Engineer: A loop cysteine, with several arginines around it, marks this site on arsenate reductase from Alphaproteobacteria.

The target sequence: MITVWGLKNCDTCKKARTWLDDRSVLHSFKDVRADSLSPGDIQAWLDAVGADVLINRRGTTWRGLDDAAKARAEDSKTVVELLAANPALIKRPVFVAPDGTTVVGFGKAEQAKVEGLT

The starting minibinder, 85 residues long: SPIDIIDNQGLDPFDSSDVIVEELIELGFKEPPSKEDVRKYMKKRRENLIKEGIIDEEIEKALKKLEEEHEDYIYEDVKKEYYGR

In silico complex, binder last:
Amino acid sequence: MITVWGLKNCDTCKKARTWLDDRSVLHSFKDVRADSLSPGDIQAWLDAVGADVLINRRGTTWRGLDDAAKARAEDSKTVVELLAANPALIKRPVFVAPDGTTVVGFGKAEQAKVEGLT
Amino acid sequence: SPIDIIDNQGLDPFDSSDVIVEELIELGFKEPPSKEDVRKYMKKRRENLIKEGIIDEEIEKALKKLEEEHEDYIYEDVKKEYYGR
Repeated sequence: MITVWGLKNCDTCKKARTWLDDRSVLHSFKDVRADSLSPGDIQAWLDAVGADVLINRRGTTWRGLDDAAKARAEDSKTVVELLAANPALIKRPVFVAPDGTTVVGFGKAEQAKVEGLT
Repeated sequence: SPIDIIDNQGLDPFDSSDVIVEELIELGFKEPPSKEDVRKYMKKRRENLIKEGIIDEEIEKALKKLEEEHEDYIYEDVKKEYYGR
């Protein structure tokens, strides 16, 4: 069963869940703030897709960071702590298959990858 | 704060360009959306969020201000999403 991580009212997350429902794909949803996202989960996602893919540099949370905080996103020693403290910096949705295969985002390429997991 | 609520619930308009493009195409648009089209979409989005009880007037006001302050960036991102289809 695929787990979809995101934020409850995120437009893209709602679209992704509807997309899976339309294909009769069983999934669970977890909220990156409310549902016990761990530093270990974040590290696994970084290992799977890389920081350039995982970090949301377009949103309000990123725009509000000072230069020192933004520099922590570029340092492997501090990036997990930064994302754990600021979960909105994690790009949404994150799809996690039972075997740990991870897909981040919901473009056409990501949809094709998720279909391959079902 | 209202900005914190927007971030925590995933309501940030900077992350909506894919949904905006898809919904406007479903309405029959054959050209990239104009700034006015995006503005109208965002207004309807805020109205629906109030109607659904997801936000109140205080949060709606903050969301509107955020959209207005960054209108050009949002519009350019919508255009990039449209042409990347």

Analyst: Every gain, loss and tie here is a computational estimate, and the structures too are computed rather than measured.

Engineer: Would the binder with Y73->K outcompete the start, our first reference?

Analyst: Yes, it is predicted to, and it becomes the reference. In helix 4, the tyrosine rests against target R63. Lysine puts a like charge there, and binder E22 and D77 lose salt bridges to target K15 and R58. These contacts don't explain the gain.

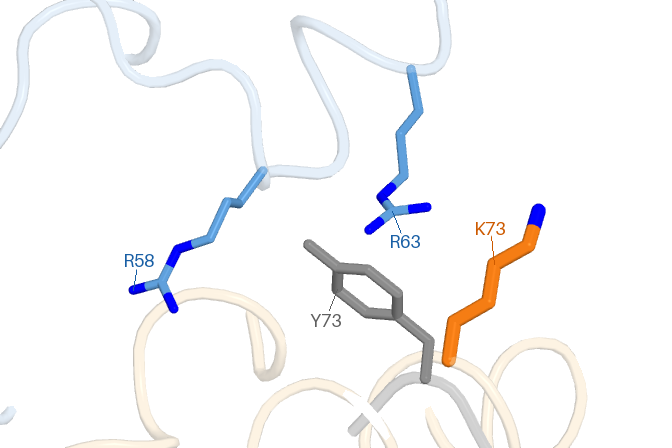
Y73->K near target R58 and R63, with the old side chain gray, the new one orange and target residues blue. These views use one predicted model apiece and draw its polar contacts as dashes; the text goes by what most predictions agree on, which may be fewer bonds.

Engineer: Weaker or stronger with Q9->Y?

Analyst: Weaker, by prediction. This helix 1 position keeps its backbone hydrogen bond with target N9, but tyrosine loses the second bond that glutamine makes there. The amide probably suits that asparagine better than a ring does.

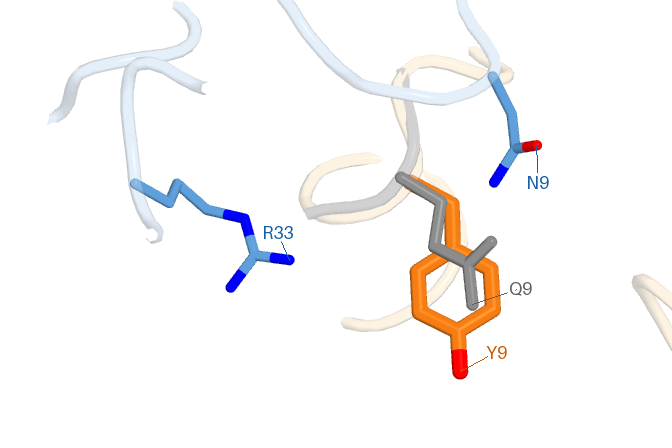
Q9->Y beside target N9 and R33.

Engineer: Is D12->L predicted to improve on the reference?

Analyst: No, it is a large step backward. The loop aspartate hydrogen-bonds to both the backbone and side chain of target T60. Leucine's side chain can do neither, which may be why the mutant cannot be placed reliably.

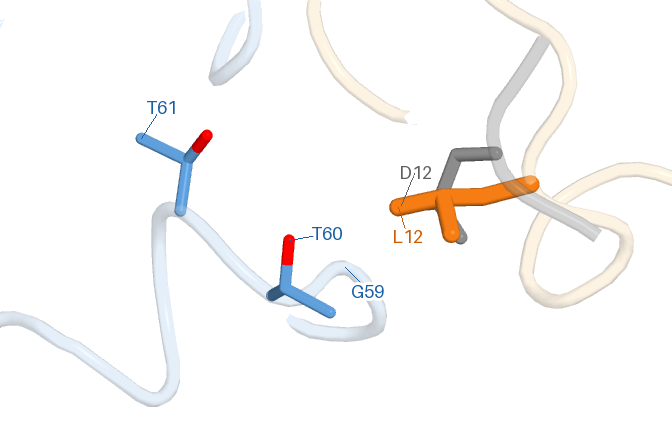
D12->L with target G59, T60 and T61.

Engineer: Should I expect D7->L/D15->H to boost binding?

Analyst: No, expect a steep decline. In the reference, binder D7 in helix 1 hydrogen-bonds to target T61, while D15 in helix 2 bonds to target N56 and pairs with R92. The mutant gives up two carboxylates and has no dependable pose, so this pair alone cannot assign blame.

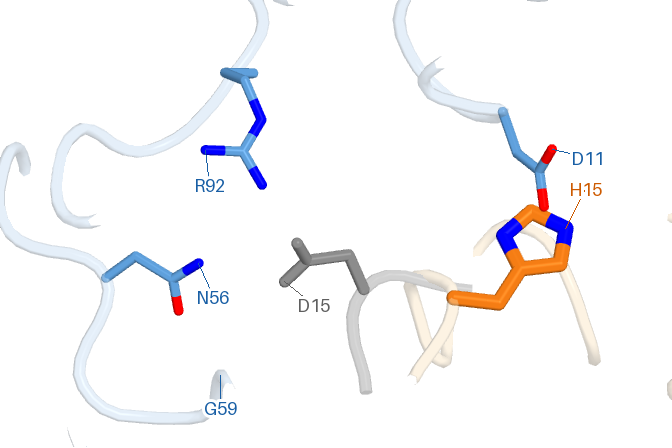
D15->H, laid onto the earlier design's pose, with target D11, N56, G59 and R92.

Engineer: Would G10->E outcompete the reference?

Analyst: No, it is predicted to lose badly. This loop glycine just grazes target L7, N9, C10 and D11. The mutant's placement is uncertain, but there is plausibly too little room for glutamate beside the cysteine loop.

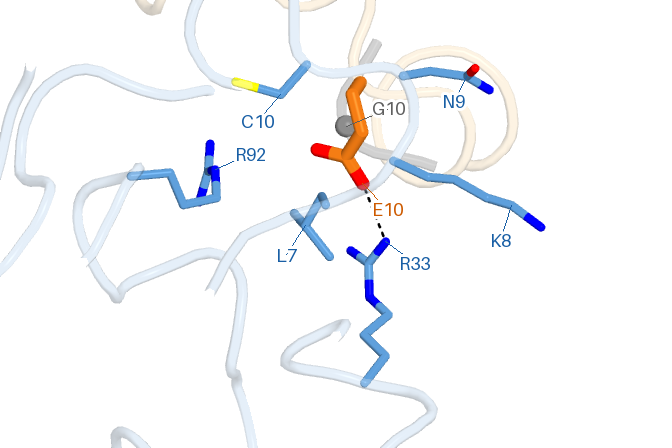
G10->E among target L7, K8, N9, C10, R33 and R92.

Engineer: Is the binder weaker or stronger with F14->Y?

Analyst: Neither, as modelled, so phenylalanine stays. Its ring, in helix 2, lies against target G59 and R63. Tyrosine adds contact with target R58 and T60 and a hydrogen bond to R63, which perhaps only repays the cost of taking its hydroxyl from water.

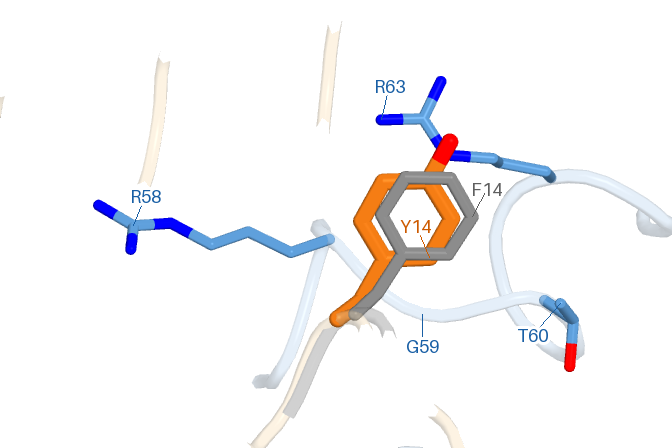
F14->Y with target R58, G59, T60 and R63.

Engineer: Does V19->D count as a predicted improvement?

Analyst: No, a step backward. Valine in helix 2 sits against target D11, T12 and K15. Aspartate gains hydrogen bonds to T12 and a salt bridge to K15, but drops the D11 contact, and binder D18 loses its own bond to T12. A negative charge near target D11 may outweigh the new bonds.

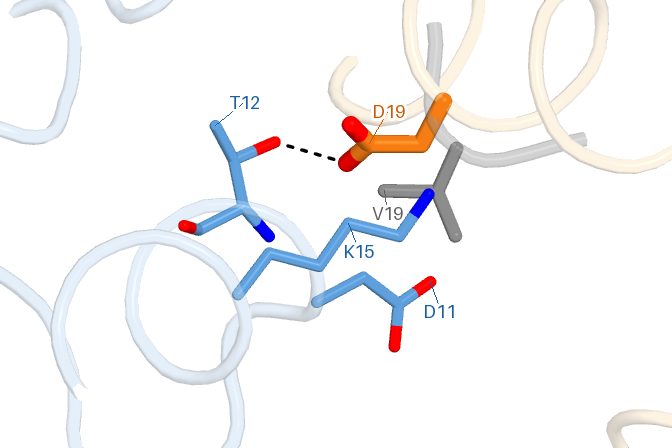
V19->D beside target D11, T12 and K15.

Engineer: Should I expect a boost from G10->D?

Analyst: No, expect a sharp drop. Glycine's light contact with the target's cysteine loop gives way to an unresolved pose. Aspartate is shorter than glutamate, yet apparently still too bulky or wrongly charged.

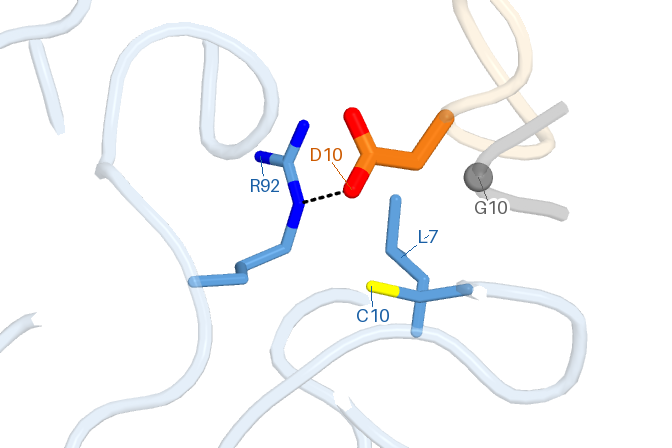
G10->D near target L7, C10 and R92.

Engineer: Would E23->A beat the reference for the target?

Analyst: No, it is computed to fall far behind. From helix 2, the glutamate lies along target K15 and forms a salt bridge with it. Alanine has neither the reach nor the charge, a likely reason that no convincing complex emerges.

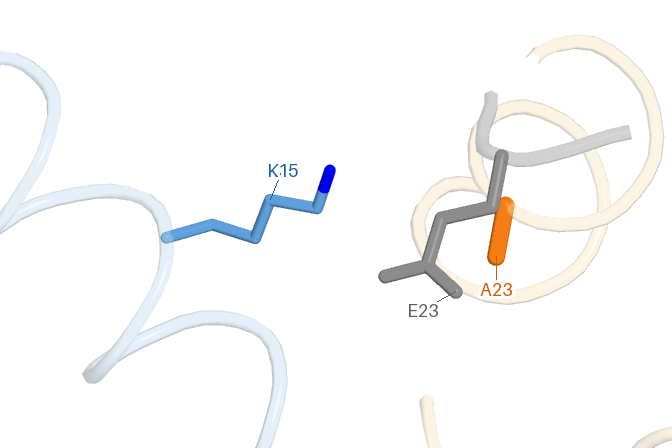
E23->A, laid onto the earlier design's pose, with target K15.

Engineer: Weaker or stronger: E22->W/I54->Q?

Analyst: Neither, in the prediction, and neither edit is kept. In helix 2, tryptophan leans on target K15, which the glutamate only brushes. In the binder's loop, glutamine meets target N9 as isoleucine does. Both edits may be tolerated, or their effects may cancel.

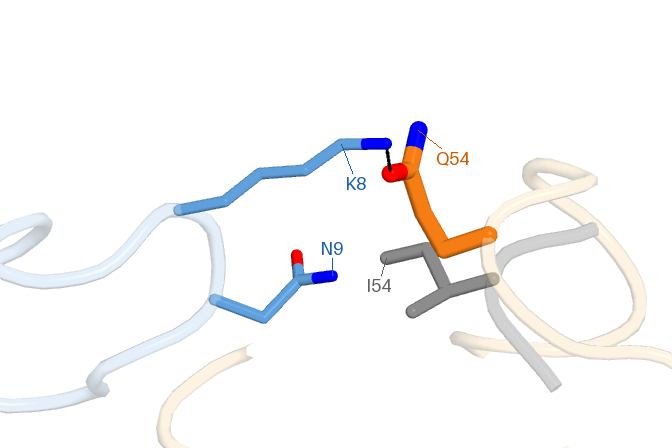
I54->Q beside target K8 and N9.

Engineer: Is D7->E predicted to be an improvement?

Analyst: Yes, and this mutant is the new reference. Glutamate keeps aspartate's hydrogen bond to target T61 and also settles against T60. The extra methylene seems to improve the fit while preserving the charge.

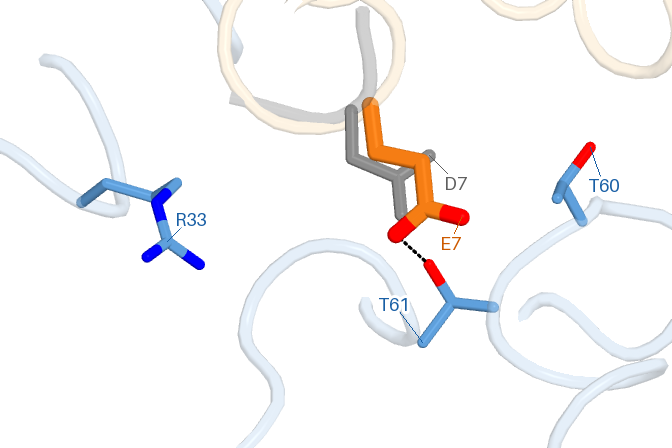
D7->E with target R33, T60 and T61.

Engineer: Should I expect E23->P to raise affinity?

Analyst: No, expect a large decline. The salt bridge to target K15 is no longer possible, and the pose becomes unreliable. Proline may also distort helix 2, but alanine fares badly here too, so losing the glutamate is the simpler explanation.

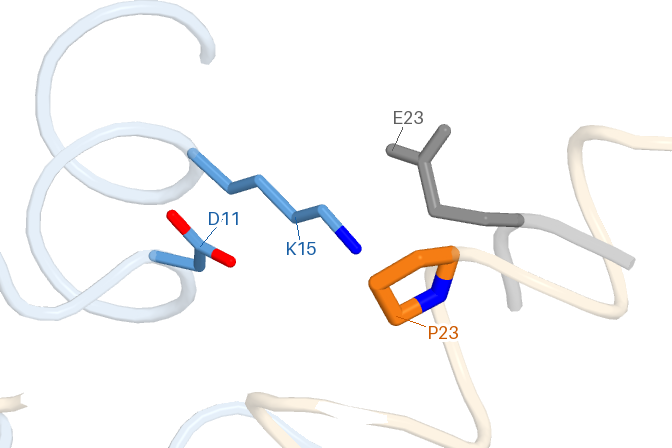
E23->P near target D11 and K15.

Engineer: Would V19->Y/E52->I outcompete the reference?

Analyst: No, it is predicted to lose. Tyrosine touches target D11 and K15 as valine does, but binder D18 loses its packing against target T12, perhaps nudged by the ring. Binder position 52, in helix 3, has no lasting target contact either way, though it could affect the fold. The two effects cannot be separated.

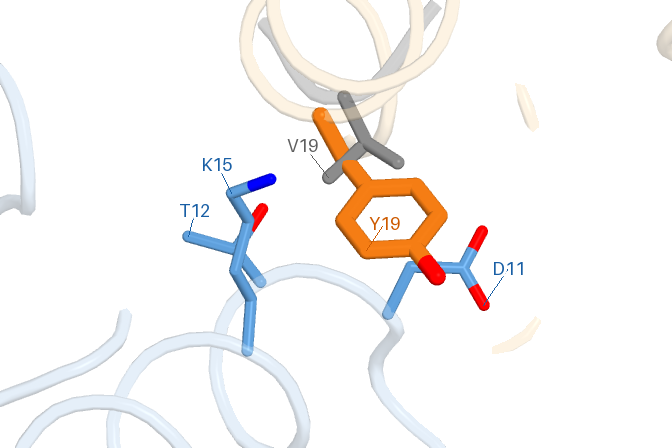
V19->Y with target D11, T12 and K15.

Engineer: With binder E7 in place, is G10->D weaker or stronger?

Analyst: Far weaker, again as a prediction. Glycine still skims target L7, N9, C10 and D11, and aspartate again yields no trustworthy arrangement. Only acidic replacements are compared, so size, charge and backbone geometry all remain possible causes.

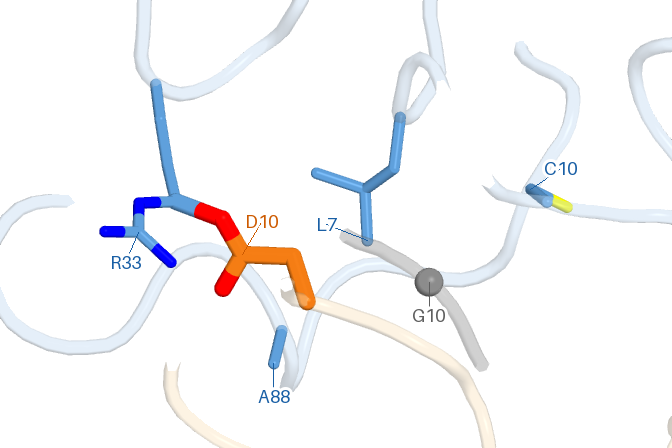
G10->D among target L7, C10, R33 and A88.

Engineer: Is D15->H on its own a predicted improvement?

Analyst: No, a long step backward. Histidine touches and hydrogen-bonds to target N56 and R92, but aspartate's salt bridge to R92 is gone, as is binder D18's packing on target T12. Hydrogen bonds apparently cannot replace the charge. This edit could by itself account for the D7->L/D15->H result.

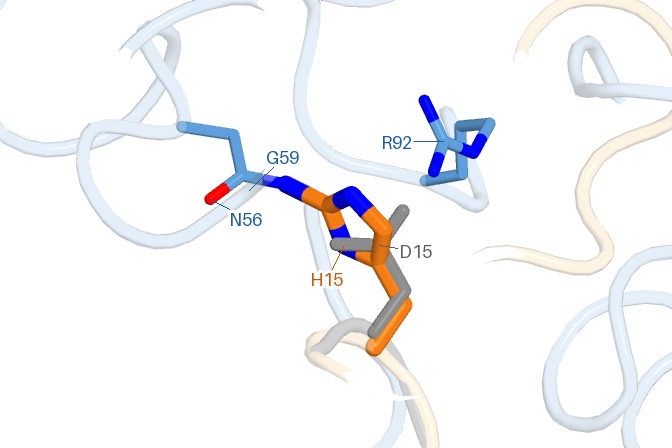
D15->H beside target N56, G59 and R92.

Engineer: Should I expect D15->Y to boost binding?

Analyst: No, expect a heavy loss. Where aspartate engages target N56 and R92, the tyrosine mutant finds no reliable position. Like histidine, it puts a ring in place of a compact anion, which again suggests that the arginine needs a countercharge.

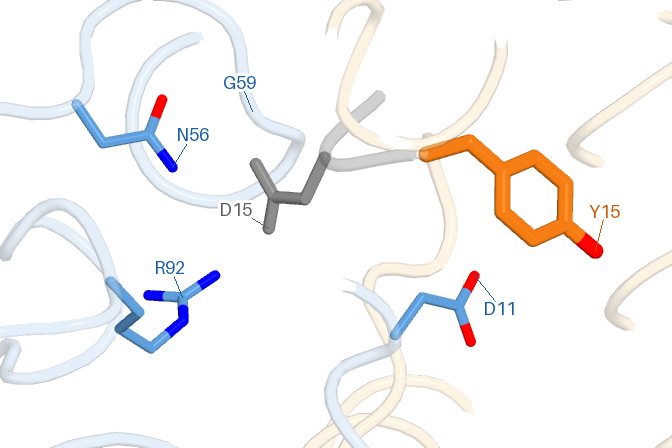
D15->Y, laid onto the earlier design's pose, with target D11, N56, G59 and R92.

Engineer: Would E7->I/N8->D outcompete the reference?

Analyst: Yes, it is predicted to, and both helix 1 edits are carried forward. Isoleucine stays against target T60 but gives up the hydrogen bond to T61. Aspartate turns asparagine's hydrogen bond with target R33 into a salt bridge. Elsewhere, binder E23 gains packing on target K15, while binder D12 loses packing on target T60. The new charge pair may help, but neither edit is isolated.

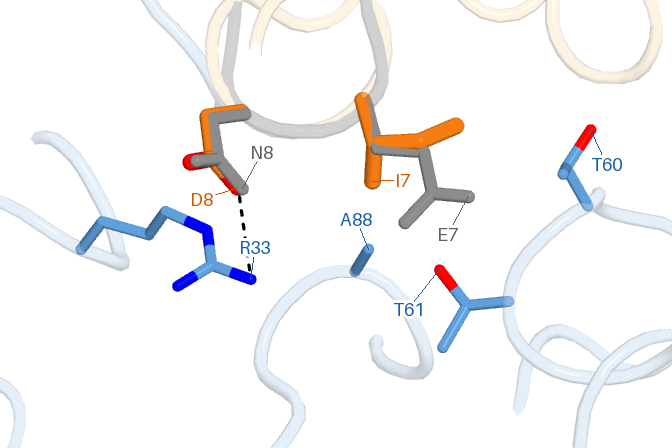
E7->I/N8->D with target R33, T60, T61 and A88.

Engineer: Which design ranks highest overall?

Analyst: That one, predicted to be far better than the start, from which it differs by D7->I/N8->D/Y73->K.

Its sequence: SPIDIIIDQGLDPFDSSDVIVEELIELGFKEPPSKEDVRKYMKKRRENLIKEGIIDEEIEKALKKLEEEHEDKIYEDVKKEYYGR

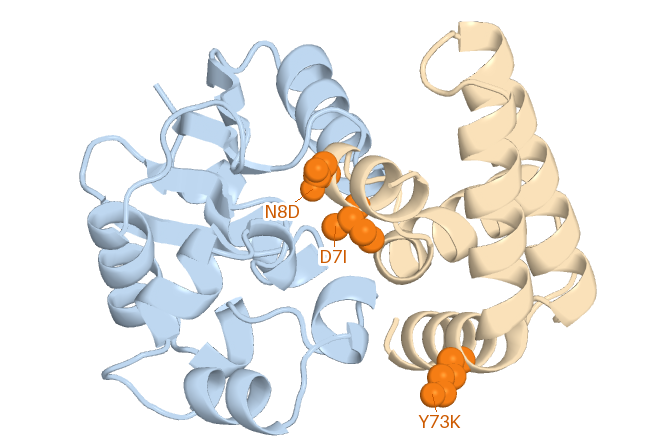
The whole final complex, with the target pale blue, the binder pale orange and side chains that differ from the start as orange spheres.

Engineer: What does this target want from a binder?

Analyst: The predictions favor well-placed carboxylates: binder D15 facing target R92 and N56, binder D12 holding target T60, and binder E23 paired with target K15. Along the target's cysteine loop, they favor an amide at binder position 9 and glycine at 10. They also favor binder I7 and D8 together, against target T60 and R33, a small nonpolar side chain at binder position 19, and either phenylalanine or tyrosine at 14. Binder K73 is preferred without a clear structural reason.

They argue against acids at binder positions 10 and 19, and against removing the charges at 12, 15 or 23. Extra contacts alone do not ensure a better predicted binder.